The target is a UspA domain-containing protein from an Alphaproteobacteria bacterium.

Target sequence: MFTKILVPTDGSVHAEKAERLGADLALTYGAELVFLSVIEGGALTSVGKQLVREKGLDVGVLVGTPQMAMHAPEGAPVVPEAEHTLASSRIQAELAERLASDAKARAESLGVGKVKGLTRDGKVAEAILEAAADENVDLIVMGSRGLGSLKGLLVGSVSTKVSHLAECTCISVK

Starting binder sequence: SFKEQVEKAAEIYREVKEEYPGLSPKEQIKIFSKRFKKEFKDAPPYERTIIKSIHKVFKLFFKKGISDPYIRIN

Computed backbone of the complex, before any changes:
């Protein structure tokens, strides 16, 4: 019936429900399960900051020259704007990779035989549609609410856009 | 990888500084951006945010006059 299932995940409670349904369907049909976490630009949301703390992610980035770094007070930024920009970008990428990896591990613990995790950057709905096409999936299972770059972007607007534009079956989990 | 992407950007930065030392930061940024975009034109979509951040940081280096940029990741 289904051969390849895409499950977008952002670490929210609703995303975890979609992860479980996707895993159950993969077990039922012997399908490959693909988790997708989207690397969003901009500042972390409060929920995203909480997930960074919960996952224990800590990224140190030092930017300057070797001479500037040698003479700077310990722990003081050397080129603060550059350090912040790279650290923020890297921590968002690390969070996305960790969310996909954790979802993969959870599905494997349930017995799903073919699981992989992917990350994409950009707008959430577009990233989902691109991954679905690239992976040639025949089912998308997604939460009706989530973190998003705009206050719960995986709420109606993302789910509605993906369902409208996807060329495969979509399930929105409430 | 992130480290490899940063090292490649640093290489392009050094080339522009060495080949065009008399140009203004704005002019050097224009040349750098052209080479940077060519180097990363085939980057997969999931790397775009990181690549944009690297681009922004190296443009900042030109504006600040940093001749030997150094980035360490812990």
């Amino acid at each position: 019936m289904f051969t390849k299932i895409l499950v977008p995940t952002d670490g929210s409670v609703h995303a975890e429900k979609a992860e479980r349904l996707g895993a159950d369907l993969a077990l039922t049909y012997g399908a490959e399960l693909v988790f997708l976490s989207v690397i969003e630009g901009g500042a972390l949301t409060s929920v995203g900051k909480q997930l960074v703390r919960e996952k224990g992610l800590d990224v140190g980035v030092l930017v300057g020259t070797p001479q500037m770094a040698m003479h700077a007070p310990e722990g003081a930024p050397v080129v603060p704007e550059a350090e912040h920009t790279l650290a923020s970008s890297r921590i968002q990428a690390e969070l996305a990779e960790r969310l996909a990896s954790d979802a993969k591990a959870r599905a494997e613990s349930l017995g799903v035989g073919k699981v992989k995790g992917l990350t994409r950057d950009g707008k959430v709905a577009e990233a989902i549609l691109e991954a679905a096409a690239d992976e040639n999936v025949d089912l998308i299972v997604m939460g009706s609410r989530g973190l998003g770059s705009l206050k719960g972007l995986l709420v109606g607007s993302v789910s509605t856009k993906v369902s409208h534009l996807a060329e495969c079956t979509c399930i929105s989990v409430k | 990888s992130f480290k490899e992407q940063v090292e490649k950007a640093a290489e392009i930065y050094r080339e522009v500084k060495e080949e065009y030392p008399g140009l203004s930061p704005k002019e050097q940024i224009k040349i750098f951006s052209k080479r940077f975009k060519k180097e990363f034109k085939d980057a997969p979509p999931y790397e775009r945010t990181i690549i944009k951040s690297i681009h922004k940081v190296f443009k900042l280096f030109f504006k600040k006059g940093i001749s030997d940029p150094y980035i360490r990741i812990n």

All the structures and binding outcomes here come from computation, and none has been measured.

The first trial puts glutamate in place of the binder's Asp68, a loop residue that grazes the target's Gly64, Thr65 and Pro66. Does the variant lose or gain predicted affinity relative to the starting design? Neither, and the starting design stays. Glu68 grazes the same residues, while the binder's Phe61 picks up target Ala82 and its Ile71 lets go of target Leu86. A slightly longer acid probably matters little at so loose a contact.

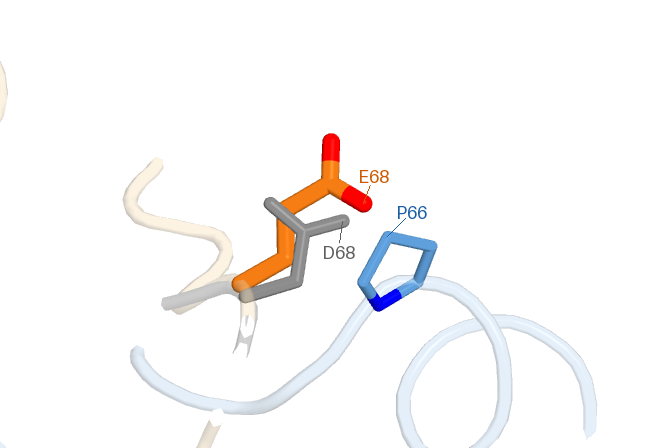
Glutamate in place of Asp68 near target Pro66, with the old side chain gray, the new one orange and the target's residues blue. These views use one predicted model apiece and draw its polar contacts as dashes; some don't hold up in repeat predictions, and the text doesn't count them.

Phe2, in the binder's first helix, rests against the target's Leu86 and Arg90. Would histidine in place of Phe2 be a gain or a loss for predicted binding? A loss, so it is dropped. The variant has no reliable modelled placement. Leucine and the hydrocarbon stem of arginine offer a greasy surface, which probably suits a polar ring poorly.

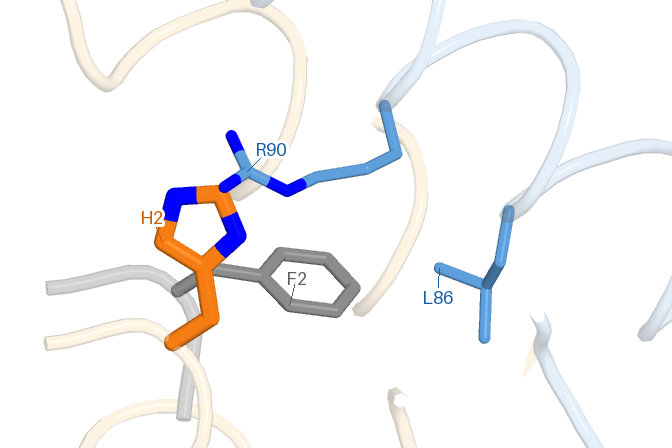
Histidine in place of Phe2, with target Leu86 and Arg90.

The next trial puts lysine in place of Tyr46 and serine in place of Arg72. Tyr46, in the binder's third helix, lies against target Arg120 and makes a backbone hydrogen bond to Asp121. Arg72, in the binder's strand, pairs backbones with target Leu62 and leans on it. True or false: this variant is predicted to bind less tightly than the best design so far. False; binding is roughly equal, and neither mutation is kept. Lys46 touches target Thr119 instead, and Ser72 retains only the backbone bond. The binder's Pro45 now meets target Arg120, its Asp68 meets Pro66, and its Arg48 forms a salt bridge with Asp121, perhaps offsetting the losses.

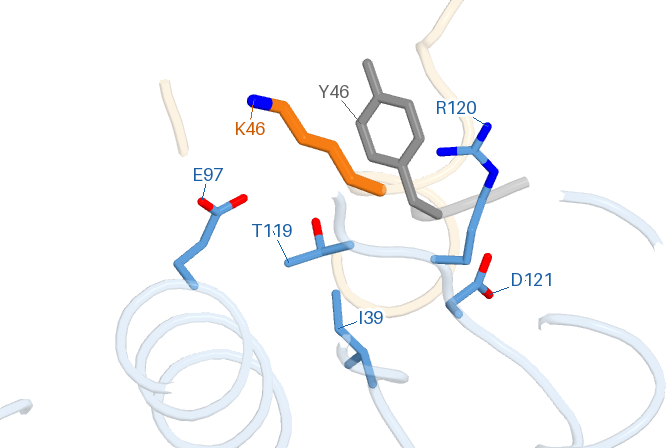
Lysine in place of Tyr46, with target Ile39, Glu97, Thr119, Arg120 and Asp121.

With serine in place of Tyr46 and tyrosine in place of Arg72, the same contacts are at stake. Does modelled affinity fall or rise? It rises, and this becomes the best design so far. Ser46 touches target Thr119, Tyr72 keeps both the backbone bond and the packing with Leu62, and the binder's Phe2 reaches target Val61. The Pro45 contact and Arg48 salt bridge reappear. Gaining these while still covering Leu62 may be the advantage, though neither mutation can be credited alone.

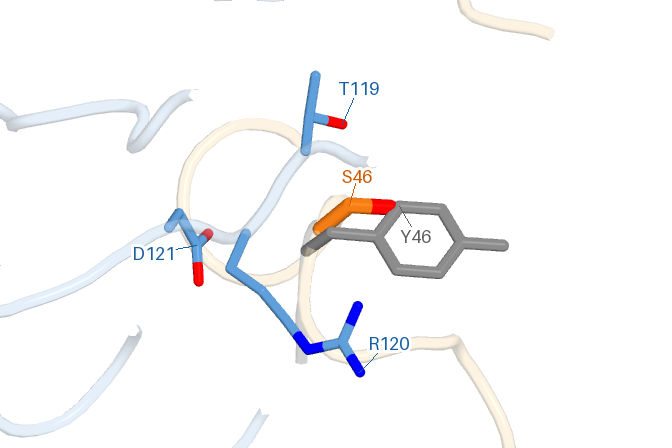
Serine in place of Tyr46, with target Thr119, Arg120 and Asp121.

The binder's Ile50 sits against target Ser89 and Ala93, while its terminal Asn74 touches Gly60 and makes backbone hydrogen bonds to Gly60 and Arg90. Would leucine in place of Ile50, with glutamine in place of Asn74, be a predicted gain or loss? A loss, and both are discarded. Gln74 preserves the old contacts and Leu50 adds target Arg90, so the contacts do not explain the decline.

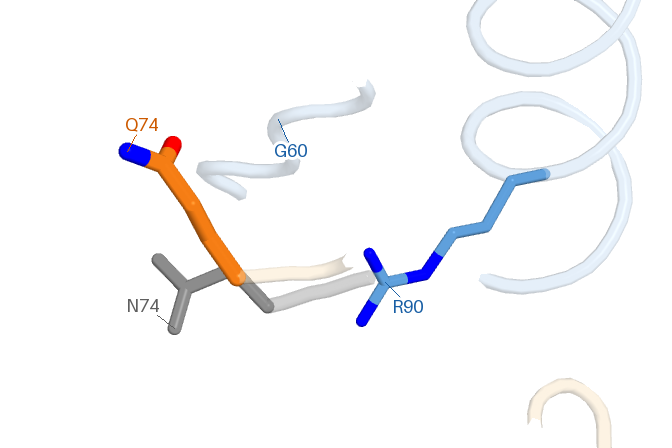
Glutamine in place of Asn74, with target Gly60 and Arg90.

Leu60, in the binder's third helix, nestles against Glu81 and Ala82 of a target helix. True or false: tryptophan in place of Leu60 weakens predicted binding. True, by a large margin, so leucine stays. No dependable bound arrangement emerges. The broad indole ring may be too big for the space between the helices.

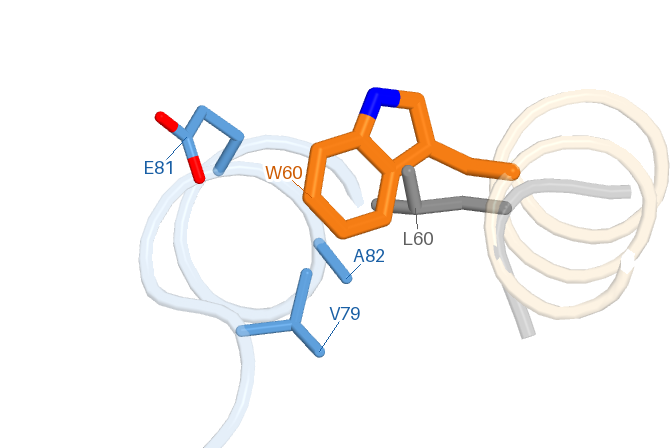
Tryptophan in place of Leu60, with target Val79, Glu81 and Ala82.

The binder's Ser53 hydrogen-bonds to target Ser89, and its Ile71 lies against Val63 and Leu86. With valine in place of both Ser53 and Ile71, is affinity expected to drop or climb? It drops sharply, and the pair is rejected. The binder's position on the target becomes uncertain. Val53 has no hydroxyl to offer Ser89, and Val71 has less bulk for hydrophobic packing; either or both could be responsible.

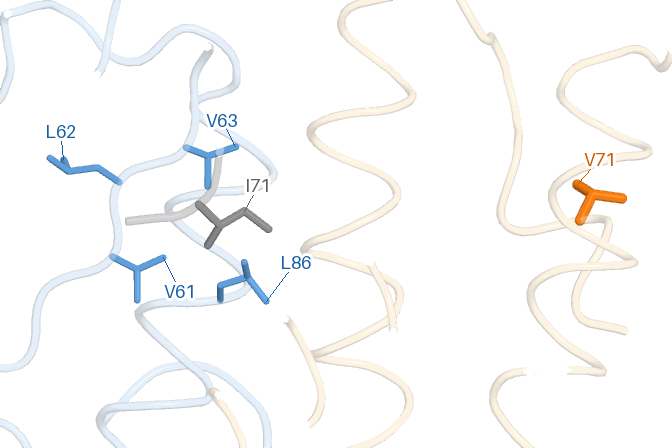
Valine in place of Ile71, with the variant laid onto the earlier design's pose beside target Val61, Leu62, Val63 and Leu86.

Thr49, in the binder's third helix, touches and hydrogen-bonds to target Asp121. Would phenylalanine in place of Thr49 help or hurt modelled binding? It helps greatly, and the mutation joins the best design so far. The hydrogen bond goes, as does the binder's Ser46 contact with Thr119, but the ring reaches the target's Ile39, Gly41, Ser89 and Gln92 as well as Asp121. It appears to fill a recess that threonine is too short to occupy, burying enough surface to outweigh the lost bond.

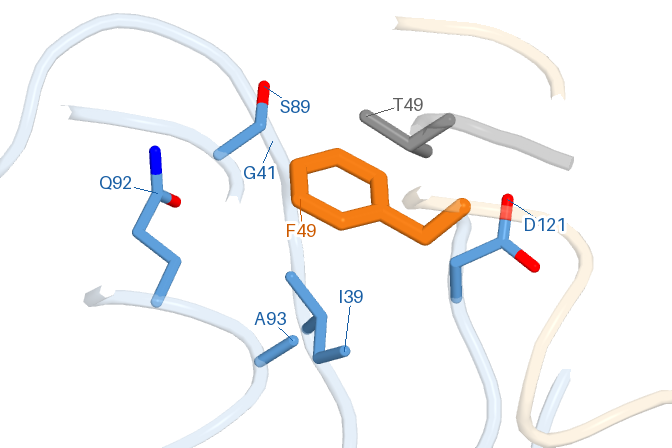
Phenylalanine in place of Thr49, with target Ile39, Gly41, Ser89, Gln92, Ala93 and Asp121.

The following trial puts methionine in place of Phe2 and aspartate in place of Tyr70. Phe2 touches the target's Val61, Leu86 and Arg90; Tyr70, in the binder's strand, pairs backbones with target Gly64 and covers Thr65, Pro66 and Ala69. True or false: the variant is predicted to bind less tightly than the best design so far. False; it binds more tightly in the model, and both mutations carry forward. Met2 keeps a nonpolar side chain on Leu86 and Arg90, while Asp70 only brushes target Leu62, Val63 and Gly64. These thinner contacts do not account for the improvement, and the two effects cannot be separated.

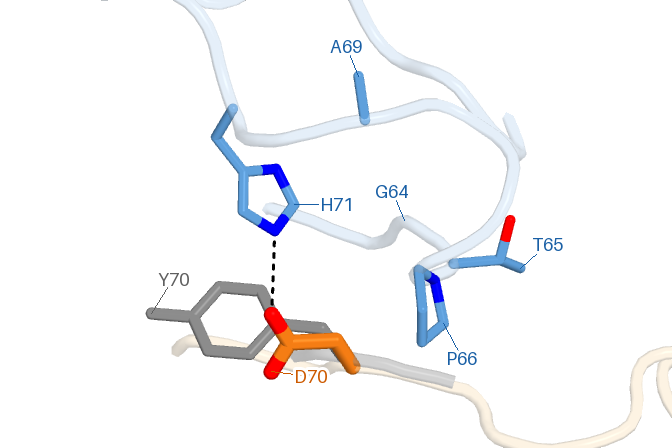
Aspartate in place of Tyr70, with target Gly64, Thr65, Pro66, Ala69 and His71.

Pro45, in the binder's third helix, rests on target Arg120. Does arginine in place of Pro45 lower or raise predicted affinity? Neither, so proline remains. Arg45 forms salt bridges with the target's Glu130 and Asp134 but also brings its positive charge close to Arg120. Attraction and repulsion may roughly cancel.

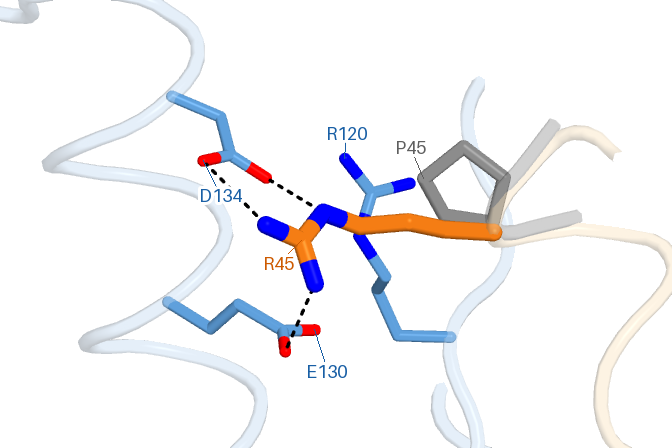
Arginine in place of Pro45, with target Arg120, Glu130 and Asp134.

The binder's Tyr72 now only skims the target's Gly60 and Val61. Would serine in place of Tyr72 be a gain or a loss for computed binding? A large loss, and tyrosine stays. The binder shifts, leaving Ser72 in faint contact with target Glu83. Serine was tolerated here alongside Lys46 in an earlier design, so any role tyrosine has in positioning the binder seems to depend on the surrounding sequence.

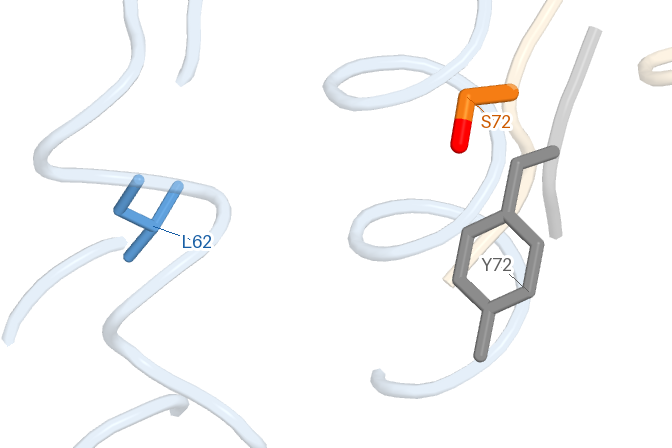
Serine in place of Tyr72, with target Leu62.

The binder's loop residue Pro69 grazes target Gly64, and Tyr72 still skims Gly60 and Val61. True or false: phenylalanine in place of both Pro69 and Tyr72 weakens predicted binding. True, and severely, so neither is adopted. Phe69 only brushes target Gly64, Thr65 and Pro66. Phe72 pairs backbones with Leu62 and packs against it, and the binder's Ile73 settles on target Arg90. These added contacts do not explain the loss, which might come from removing proline's restraint on the loop.

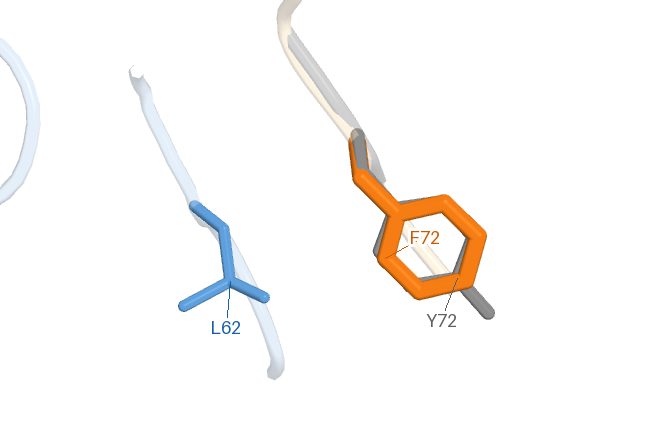
Phenylalanine in place of Tyr72, with target Leu62.

Another trial changes only the binder residue grazing target Gly64, putting tyrosine in place of Pro69. Does the variant lose or gain modelled affinity? It loses a great deal and is set aside. Tyr69 makes only glancing contact with target Gly64 and Thr65. Proline's rigid backbone may shape the loop leading into the strand, and its removal could also explain the previous trial.

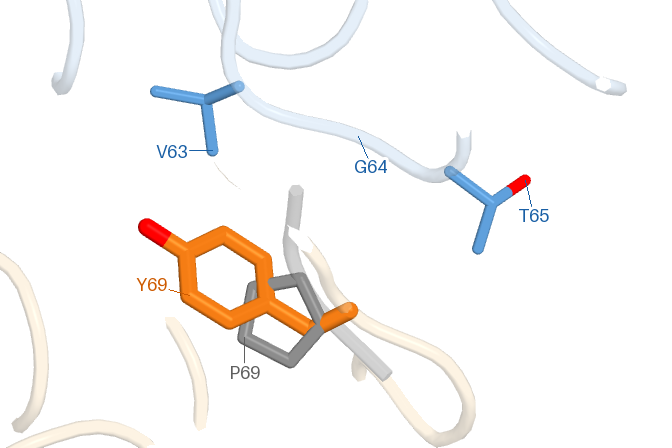
Tyrosine in place of Pro69, with target Val63, Gly64 and Thr65.

The binder's Asp68 lightly touches target Gly64, and its strand residue Ile73 lightly touches Gly60 and Arg90. Would alanine in place of Asp68, with glycine in place of Ile73, be a predicted gain or loss? A large loss, so both are dropped. The binder moves, with Ala68 grazing target His71 and Gly73 finding no lasting partner. New contacts form with the target's Pro66, Met68 and Met70, but the binder's Ile71 leaves Leu86 and its Asn74 loses the bond to Arg90. Flexible glycine may loosen the strand, though alanine could share the blame.

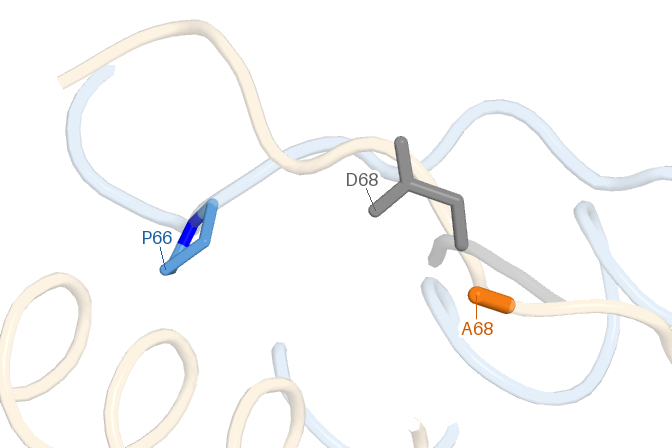
Alanine in place of Asp68, with target Pro66.

True or false: glutamate in place of Tyr72, the binder residue skimming target Gly60 and Val61, gives weaker predicted binding than the best design so far. True, much weaker, and it is not kept. The binder again shifts, and Glu72 merely brushes target Met68. As with serine, losing the ring seems to unsettle this design, although its light contacts do not show why.

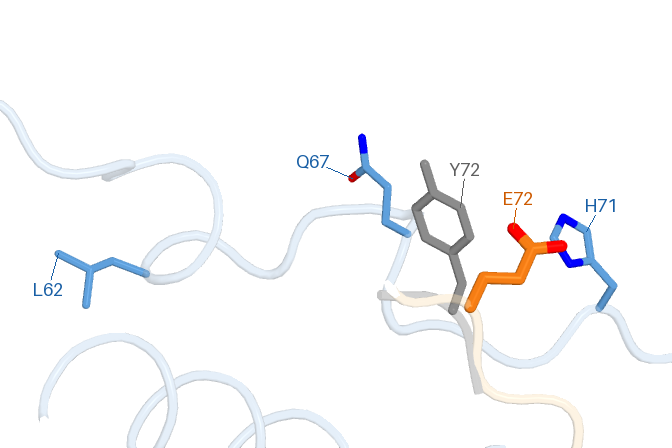
Glutamate in place of Tyr72, with target Leu62, Gln67 and His71.

The binder's Asp70 brushes the target's Leu62, Val63 and Gly64. Does histidine in place of Asp70 reduce or increase expected affinity? Neither, so aspartate stays. His70 restores the backbone bond with Gly64 and lies against Thr65 and Pro66, while the binder's Lys64 touches target Val79. Since tyrosine also gave up such contacts in a variant that improved, they probably add little.

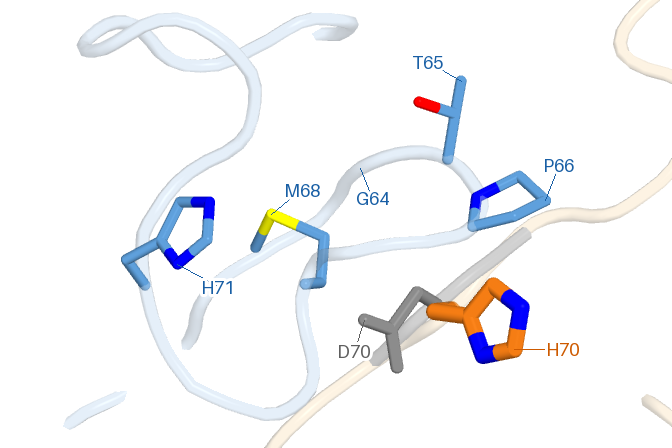
Histidine in place of Asp70, with target Gly64, Thr65, Pro66, Met68 and His71.

The best design overall carries Met2, Ser46, Phe49, Asp70 and Tyr72. It has a confidently modelled interface and is predicted to bind far better than the starting design.

Final binder sequence: SMKEQVEKAAEIYREVKEEYPGLSPKEQIKIFSKRFKKEFKDAPPSERFIIKSIHKVFKLFFKKGISDPDIYIN

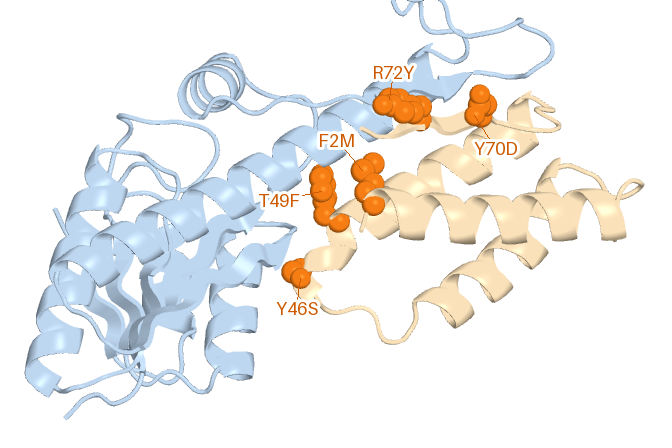
The whole final complex, with the target pale blue, the binder pale orange and side chains that differ from the start as orange spheres.

The predictions favor a binder that lays a largely nonpolar helix face along the target's helix from Glu81 to Ala93. The clearest preference is for phenylalanine at binder position 49, among target Ile39, Gly41, Ser89, Gln92 and Asp121. The binder's Ile50, Val57, Leu60 and Phe61 continue the packing, with Ser53 hydrogen-bonding to target Ser89. Its Arg48 and Lys52 supply positive charge to target Asp121, and Arg48 also reaches Glu130. Target Leu86 is covered by Ile71 and a nonpolar residue at binder position 2, while the backbone of Asn74 ties the binder's end to target Gly60 and Arg90.

The predictions also favor keeping the binder's Pro69 and, in this sequence, Tyr72, despite their light contacts, whereas positions 45 and 70 allow some choice. They disfavor histidine at 2, tryptophan at 60, aromatic rings at 69, and serine or glutamate at 72 in the final design. The paired mutations at 50 and 74, at 53 and 71, and at 68 and 73 are also disfavored, although which member of each pair does the harm is unresolved.